# Fitting an antibody to a charged patch of dihydrofolate reductase

How do you grip a surface where charges and greasy side chains sit side by side? This site on bacterial dihydrofolate reductase mixes arginines and acidic residues with exposed backbone and hydrophobic patches, and any polar group a binder covers needs a partner to replace its water.

The target sequence: MKISLVVAMADNRVIGKDNKMPWHLPDELQYFKKITLGKPIVMGRRTFESIGRPLPGRKNIVLSRRTDRSENQDSQVVWVSGVQQAIAAAGPVEELMIIGGGKIYEKFLPLADRLYVTKIELNVEGDTYFPDYHQVADWQEIERQNFAADERNSHNFSTLIFDRVS

The starting antibody Fv: VH: QVQLQQSGDDLVKPGASVKLSCKASGYTFTDSWMDWIKQRPGQGLEWIGRIVSYDRDTYYNEIFKGKATLTVDISSSTAYIQLSSLSSEDSAVYFCARYNVESLNDVYWGQGTSVTVSS VL: DIQMTQSPASLSASVGETVTITCRTSGDVLEVLAWYQQKQGKSPQLLVYNADNLADGVPSRFSGSGSVTQYTLKISSLQPEDFGNYYCQHLLGSPFTFGGGTKVEIK

Computed backbone of the complex, before any changes:
Amino acid sequence: MKISLVVAMADNRVIGKDNKMPWHLPDELQYFKKITLGKPIVMGRRTFESIGRPLPGRKNIVLSRRTDRSENQDSQVVWVSGVQQAIAAAGPVEELMIIGGGKIYEKFLPLADRLYVTKIELNVEGDTYFPDYHQVADWQEIERQNFAADERNSHNFSTLIFDRVS
Amino acid sequence: QVQLQQSGDDLVKPGASVKLSCKASGYTFTDSWMDWIKQRPGQGLEWIGRIVSYDRDTYYNEIFKGKATLTVDISSSTAYIQLSSLSSEDSAVYFCARYNVESLNDVYWGQGTSVTVSS
Amino acid sequence: DIQMTQSPASLSASVGETVTITCRTSGDVLEVLAWYQQKQGKSPQLLVYNADNLADGVPSRFSGSGSVTQYTLKISSLQPEDFGNYYCQHLLGSPFTFGGGTKVEIK
């Protein structure tokens, strides 16, 4: 099973401020859907609250320390308390997609085989950052696509895929 | 059987504050989120905000920041909205709505509370 | 913030007709979109969730469709109890905005 992180970040690795992304990029959201659809996704509790509902067409796995949640057999969400439980909840799949936030990225980055990185041409203040992934492992860029700002996308951005080499 | 019982209608003066309640039953209050929605007479629905009952995290529509404050009392399974500095634009029906965080087909609405701001 | 443009604002139709209501979003909402019916003086009622799933107890003459930025609610063989107001709402990321509404009136 491949463990992959999916992140959109500014030049200074900012991924959020006050539970919001400081940019509006509809084409990046289409890319996110393309790479995650049909795959299990893992997120932290605050990221799930920010999204507001389980994402359709994907197995939603949410990390939370809470232990007193009632069982619900009709649940669209698998609640887990740790990294190993999240991996087990994914089941027999080829790829597990880690979608954030910052603390969840920190927990999974040491185990990651692939990074799906969107880099946005913006230097902005934030309170949530993606880890310095170059300090954790060696990464090889295997794909890049560039997008220019337009009426619907507020900034230039690039989508990159990195594979772990060590 | 999920039920959301909202507080009675209110007539208030401009500049005052009002606190509306939404008492929940028929589900585990801390397993869900509560939304508040405004509807002015003859107008559409306007999302105000959401409170997560367990941890009390709040999410607001920007236009209601400073106007609305969402709280909960877990021991009584009751959600509240406080509206401050009332003006005629705040005259509306206010709904609470419970969204099941784990089921996509499960949303329940309270009966609504009418707030009238009179000059 | 995602803007929701609902059309038409109103329509008149006879019982037995098929009507279509559309909701355009200013950005992709990943099919996380709901449709509601609201009768005069009543609370909204869920009709469709995730764009094309019918809520429990909703008659099969209602159907939803769409993807990305364009979504449709279809009412086949309109019945007297279907007259009222209809709203779309996206549920992907705060704020969870509603469309402006569509009033369906009897001709």
């Amino acid at each position: 099973m491949k463990i992959s992180l999916v992140v959109a970040m500014a030049d200074n690795r900012v991924i959020g401020k006050d539970n919001k992304m400081p940019w509006h990029l509809p084409d990046e959201l289409q890319y996110f859907k393309k790479i995650t659809l049909g795959k299990p996704i893992v997120m932290g509790r605050r990221t799930f609250e920010s999204i507001g509902r389980p994402l359709p067409g994907r197995k939603n796995i949410v990390l939370s320390r809470r232990t007193d949640r009632s069982e619900n057999q009709d649940s669209q969400v698998v609640w887990v308390s740790g990294v190993q439980q999240a991996i087990a909840a994914a089941g027999p799949v080829e790829e597990l997609m880690i979608i954030g936030g910052g603390k969840i990225y920190e927990k999974f980055l040491p185990l990651a085989d692939r990074l799906y990185v969107t880099k946005i041409e913006l230097n902005v203040e934030g309170d949530t950052y993606f880890p310095d992934y170059h300090q954790v492992a060696d990464w090889q860029e295997i794909e890049r696509q560039n997008f220019a700002a337009d009426e619907r996308n507020s900034h230039n951005f690039s989508t990159l895929i990195f594979d772990r080499v060590s | 059987q999920v039920q959301l019982q909202q507080s009675g209608d209110d007539l208030v003066k401009p500049g005052a504050s009002v606190k509306l309640s939404c008492k929940a039953s028929g589900y585990t209050f801390t397993d869900s989120w509560m939304d508040w929605i405004k509807q002015r007479p003859g107008q559409g629905l306007e999302w105000i905000g959401r409170i997560v009952s367990y941890d009390r995290d709040t999410y607001y529509n920007e236009i209601f920041k400073g106007k609305a404050t969402l709280t909960v009392d877990i021991s009584s399974s009751t959600a509240y909205i406080q509206l401050s500095s009332l003006s005629s634009e705040d005259s509306a029906v206010y709904f609470c709505a419970r969204y099941n965080v784990e089921s996509l087909n499960d949303v329940y609405w309270g009966q609504g509370t009418s707030v009238t701001v009179s000059s | 913030d995602i803007q929701m443009t609902q059309s038409p604002a109103s329509l008149s139709a006879s019982v037995g007709e098929t009507v279509t209501i559309t909701c355009r979003t200013s950005g992709d909402v990943l099919e996380v979109l709901a449709w509601y019916q609201q009768k005069q003086g009543k609370s909204p009622q869920l009709l469709v969730y995730n764009a094309d799933n019918l809520a429990d107890g909703v008659p099969s003459r209602f159907s939803g469709s769409g993807s990305v930025t364009q979504y449709t609610l279809k009412i086949s063989s309109l019945q007297p109890e279907d007259f009222g107001n209809y709203y779309c709402q996206h549920l992907l990321g705060s704020p969870f905005t509603f469309g402006g509404g569509t009033k369906v009136e009897i001709k």

All structures and binding changes here are computed, not measured. Binder residues carry HC (heavy chain) or LC (light chain), numbered sequentially along each chain; all others are the target's. Each trial makes two swaps in the current lead, initially the starting antibody.

## 1. HC R50→P and HC D55→G

Does this variant gain or lose affinity? It is predicted to lose a great deal.

No reliable pose emerges. In the lead, HC R50 hydrogen-bonds to the G52 backbone and HC D55 forms a salt bridge with R45. Neither proline nor glycine can supply those CDR-H2 side-chain contacts.

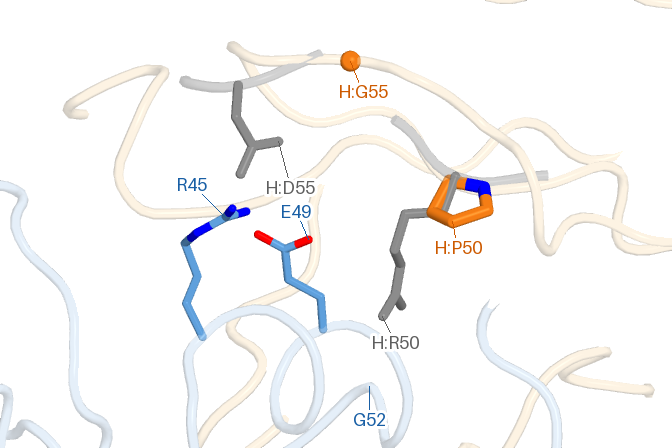
HC R50→P and HC D55→G overlaid on the earlier pose near R45, E49 and G52, with old side chains gray, new ones orange and target residues blue. Throughout, dashed lines are the polar contacts of just the one model drawn; the discussion ignores those that don't recur across predictions.

## 2. HC Y54→R and HC S103→G

What happens to affinity? Predicted affinity decreases.

HC R54 still lies against R66 and pairs with D68, but brings positive charge near R69. HC T30 and HC D31 lose their bonds to R66, a plausible cost. HC G103 keeps the backbone hydrogen bond to R53.

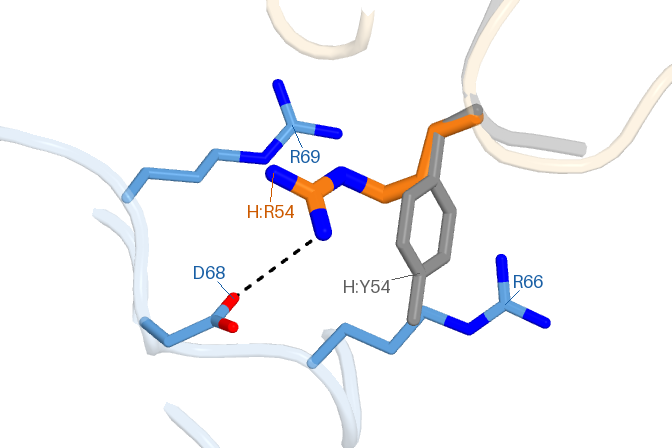
HC Y54→R beside R66, D68 and R69.

## 3. HC R50→Y and LC D28→E

Is binding better, or not? It is predicted to be far worse.

The complex has no dependable pose. LC D28 had rested against L29, and lengthening it is a modest change. Replacing the arginine that bonds to G52 with a bulky ring seems the likelier culprit.

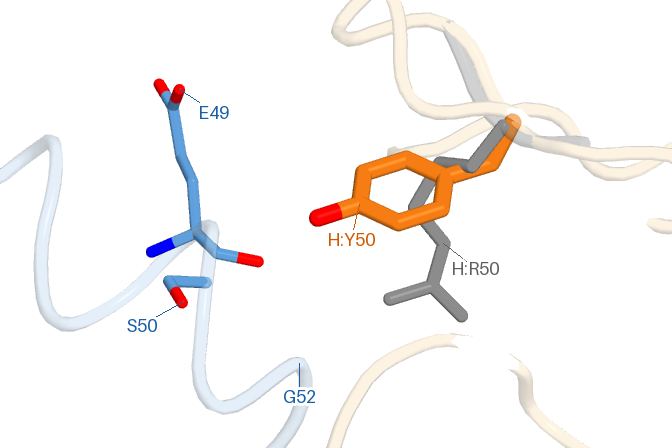
HC R50→Y overlaid on the earlier pose near E49, S50 and G52.

## 4. HC Y99→S and HC L104→N

Does binding get worse or better? Better, the prediction says.

HC L104 lay against R53 and P54. Asparagine keeps the packing and backbone bond with R53, and adds hydrogen bonds to Q76 and the P54 backbone, suggesting this spot suits an amide. HC 99 only grazes R53 either way. Both CDR-H3 swaps enter the current lead.

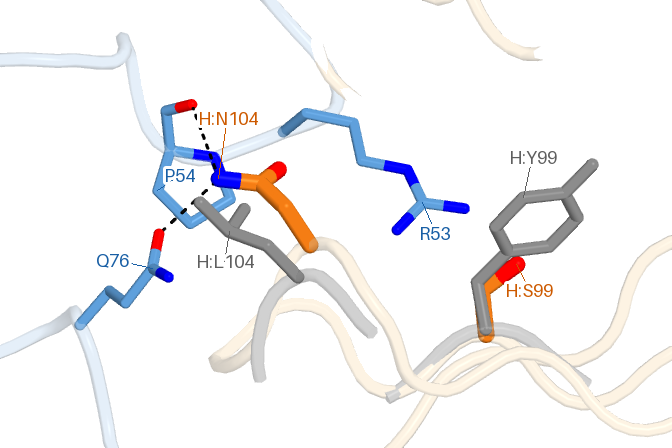
HC L104→N and HC Y99→S with R53, P54 and Q76.

## 5. HC T30→I and HC R50→K

Is affinity gained or lost? Neither; predicted affinity is about the same.

HC I30 trades a side-chain hydrogen bond to R66 for packing and keeps the backbone bond. HC K50 bonds to the backbone of E49 instead of G52, so another long, positive donor apparently serves. The current lead stays.

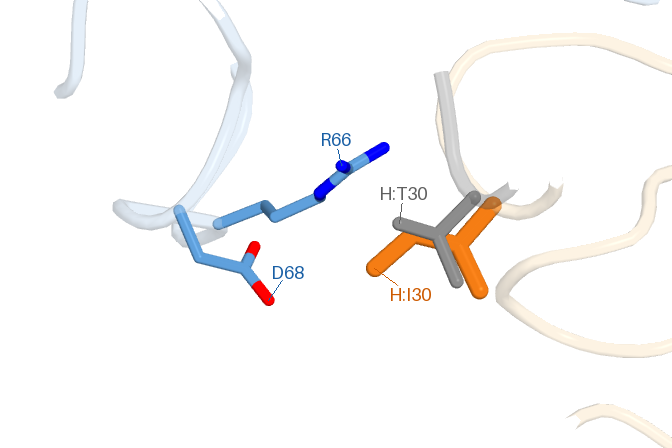
HC T30→I beside R66 and D68.

## 6. HC D31→I and LC G93→F

Does this pair lose or gain affinity? It loses affinity in the model.

Isoleucine gives up HC D31's salt bridge to R66 and hydrogen bonds to S70, and the neighboring HC T28 and HC T30 lose their bonds too. LC F93 touches M21, S50 and I51, but loses glycine's backbone bond to I51. Added grease apparently cannot repay these polar losses.

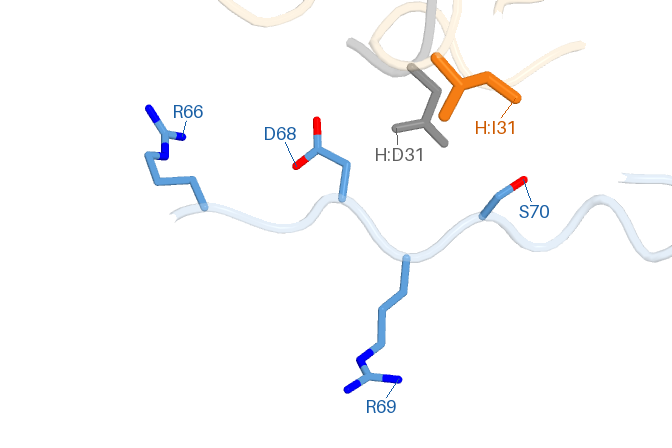
HC D31→I with R66, D68, R69 and S70.

## 7. HC V101→E and LC P95→L

How does affinity respond? Predicted affinity falls sharply.

No trustworthy pose remains. HC V101 sat against F48, where a carboxylate would probably be costly to bury. LC P95 hardly reached K20, but may help shape CDR-L3, so either swap could be responsible.

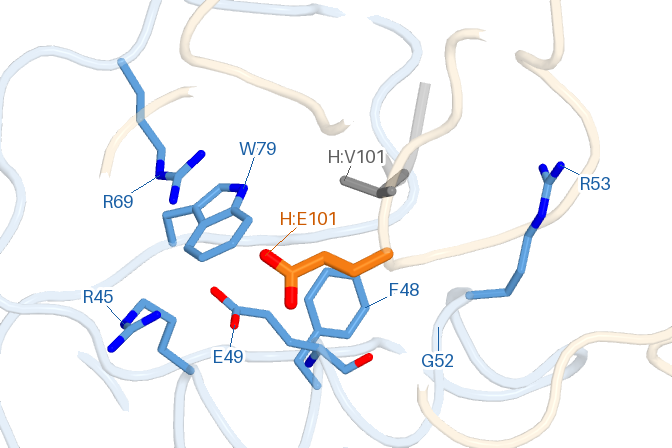
HC V101→E overlaid on the earlier pose among R45, F48, E49, G52, R53, R69 and W79.

## 8. HC E102→N and LC L91→E

Does binding improve? Yes, it is predicted to.

LC E91 preserves leucine's packing on R53 and adds a salt bridge, a plausible source of the gain. HC N102 loses a hydrogen bond to S75 and some packing, but retains bonds to W79 and the Q76 backbone. HC V101 now meets W79. Both swaps carry forward.

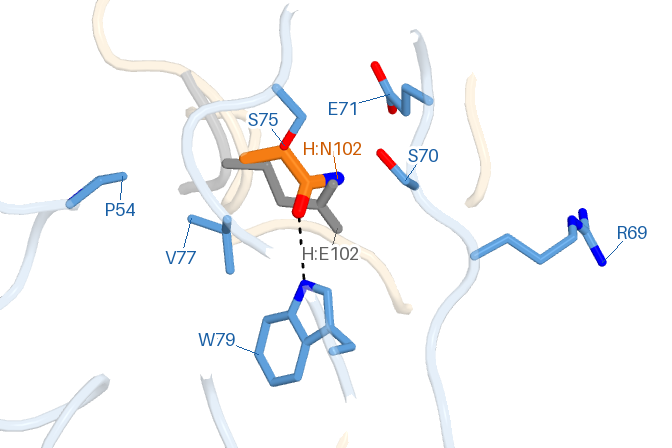
HC E102→N with P54, R69, S70, E71, S75, V77 and W79.

## 9. HC R98→N and LC L92→Y

Will binding be worse or better? Neither, by the prediction.

Tyrosine at LC 92 settles against L29, I51 and L55, which leucine only brushed. Meanwhile, HC 98 loses its salt bridge to E71. The effects may cancel, and the current lead is unchanged.

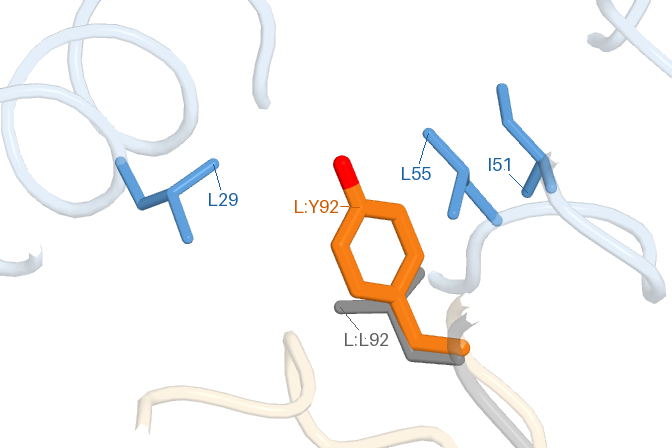
LC L92→Y beside L29, I51 and L55.

## 10. HC V107→W and LC L30→P

Does the variant gain or lose affinity? A large loss is predicted.

LC L30 covered L29, F32 and K33, whereas proline reaches only K33 and may distort CDR-L1. HC W107 presses on R53, which valine scarcely met, while HC S99 and HC S103 lose their hydrogen bonds to it. Lost hydrophobic cover and crowding could both contribute.

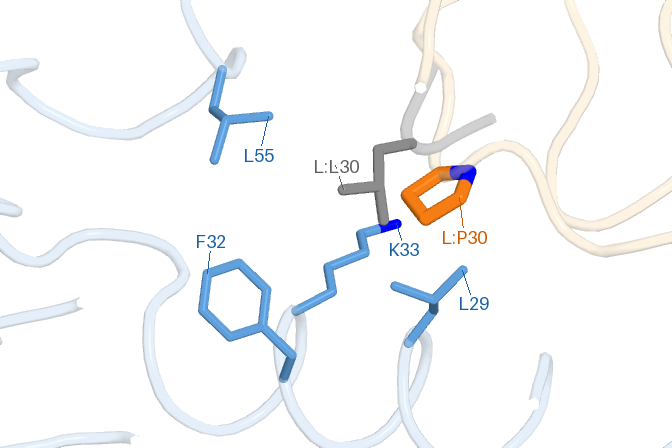
LC L30→P with L29, F32, K33 and L55.

## 11. LC G93→P and LC F96→M

Is affinity lost or gained here? It is lost, according to the model.

Neither new residue holds a steady target contact. Proline lacks a backbone NH and restricts the loop, which may explain the vanished bond to I51. Methionine fails to reproduce the ring's fit against G52.

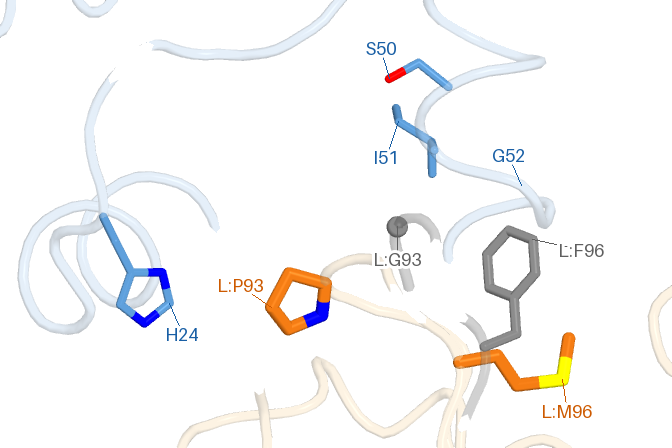
LC G93→P and LC F96→M near H24, S50, I51 and G52.

## 12. LC V32→L and LC S94→F

What is the effect on affinity? Predicted affinity increases.

LC L32 keeps valine's contacts with R53 and P56. LC F94 lies against S50 and G52, where serine only skimmed S50. HC W33 and LC F96 also gain contact with R53, although HC S103 loses its bond there. Snugger packing is a reasonable explanation, and both swaps join the current lead.

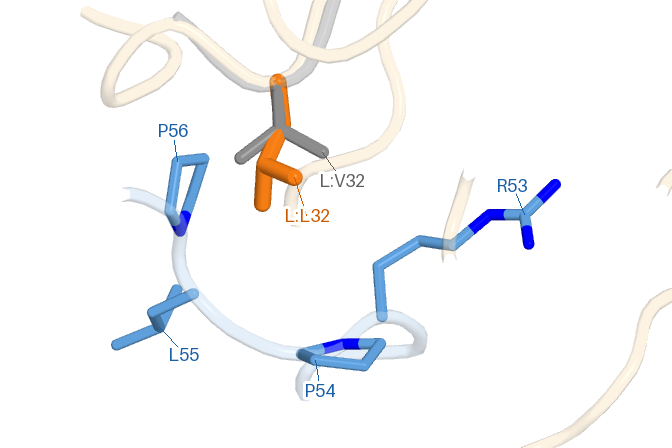
LC V32→L beside R53, P54, L55 and P56.

## 13. HC Y59→E and LC N50→H

Is binding better after these swaps? No, it is predicted to be worse.

HC Y59 both touched and hydrogen-bonded to E49. Glutamate does neither, and its charge is a poor match for that acid. LC H50 keeps contact with P56, but elsewhere bonds to R66 and Q76 drop away.

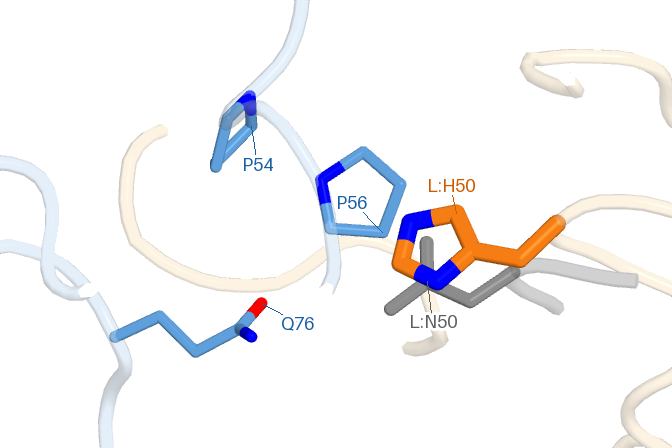
LC N50→H near P54, P56 and Q76.

## 14. HC R50→Y and LC L32→G

Which way does binding move? It gets much worse in the prediction.

No credible pose is found. Glycine removes the side chain covering R53 and P56, and tyrosine again replaces the arginine bonded to G52. Two such failures cast suspicion on HC Y50, though it is never tested alone.

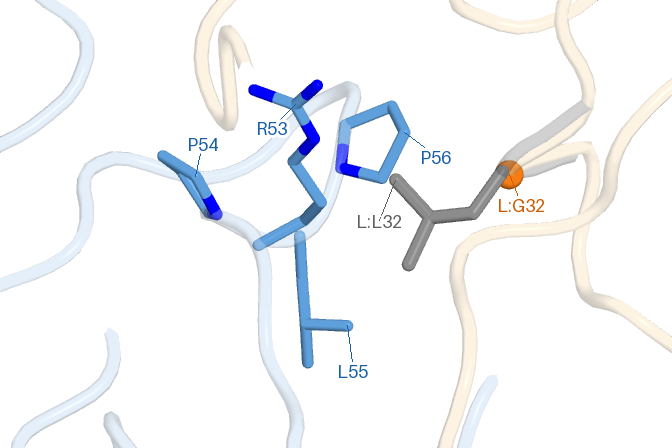
LC L32→G overlaid on the earlier pose near R53, P54, L55 and P56.

## 15. HC Y54→F and LC E31→D

Does affinity rise or fall? Neither; the computed result is about level.

By now HC Y54 rests on R45 and hydrogen-bonds to E49. Phenylalanine lacks the hydroxyl and leans on R66 instead, while LC D31 preserves the salt bridge to K33. These conservative swaps seem tolerated, but neither is kept.

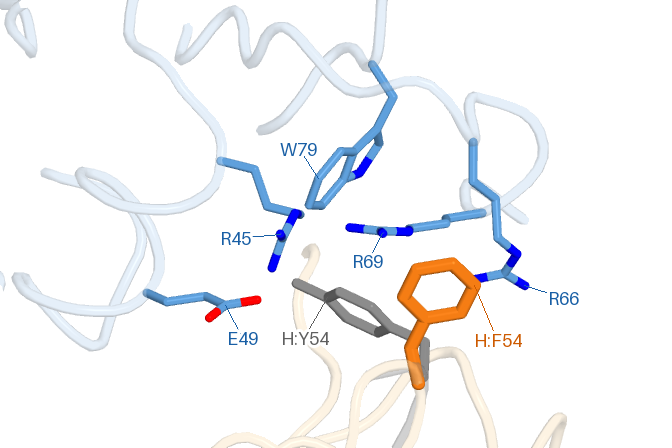
HC Y54→F among R45, E49, R66, R69 and W79.

## 16. HC D55→E and HC S103→A

Is there a gain or a loss? No clear change in affinity is predicted.

HC E55 shifts its salt bridge from R45 to R69 and remains near the like-charged E49, while HC D57 picks up R45. HC 103 makes only glancing contacts either way. This looks like an even trade, and the current lead stands.

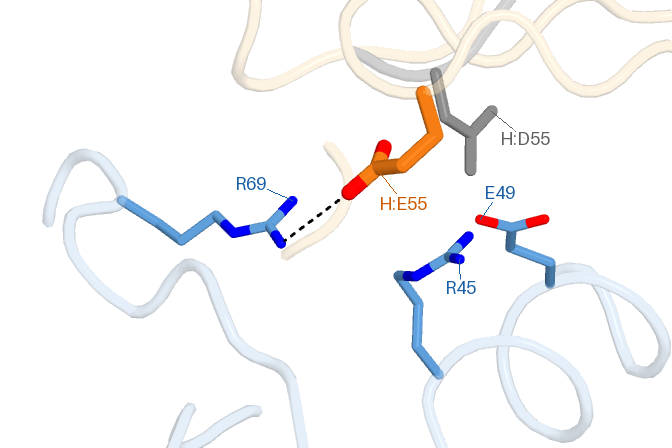
HC D55→E with R45, E49 and R69.

## What this target wants

The best design comes from trial 12 and is predicted to bind far better than the start, with a confidently modelled interface. It carries HC Y99→S, HC E102→N, HC L104→N, LC V32→L, LC L91→E and LC S94→F.

Its sequence: VH: QVQLQQSGDDLVKPGASVKLSCKASGYTFTDSWMDWIKQRPGQGLEWIGRIVSYDRDTYYNEIFKGKATLTVDISSSTAYIQLSSLSSEDSAVYFCARSNVNSNNDVYWGQGTSVTVSS VL: DIQMTQSPASLSASVGETVTITCRTSGDVLELLAWYQQKQGKSPQLLVYNADNLADGVPSRFSGSGSVTQYTLKISSLQPEDFGNYYCQHELGFPFTFGGGTKVEIK

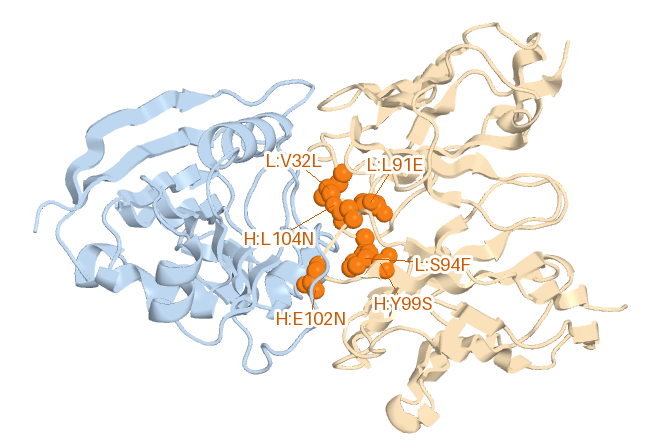
The final complex, with the target pale blue, the binder pale orange and side chains that differ from the start as orange spheres.

Because swaps come in pairs, individual credit is inferred. The predictions favor surrounding R53 with an acid at LC 91, a small hydrogen-bonding residue at HC 99, and packing from HC W33, LC L32 and LC F96. Around G52, they favor rings at LC 94 and LC 96, glycine at LC 93, and arginine or lysine at HC 50.

Further out, they favor amides at HC 102 and HC 104 for the target's exposed backbone, acids at HC 31 and LC 31 for R66 and K33, and tyrosine at HC 59 for E49. Hydrophobic side chains suit HC 101, by F48 and W79, and LC 30, by L29 and F32.

The predictions argue against prolines at HC 50, LC 30 and LC 93, tyrosine at HC 50, acids at HC 59 and HC 101, and anything that loosens CDR-H1's hold on R66.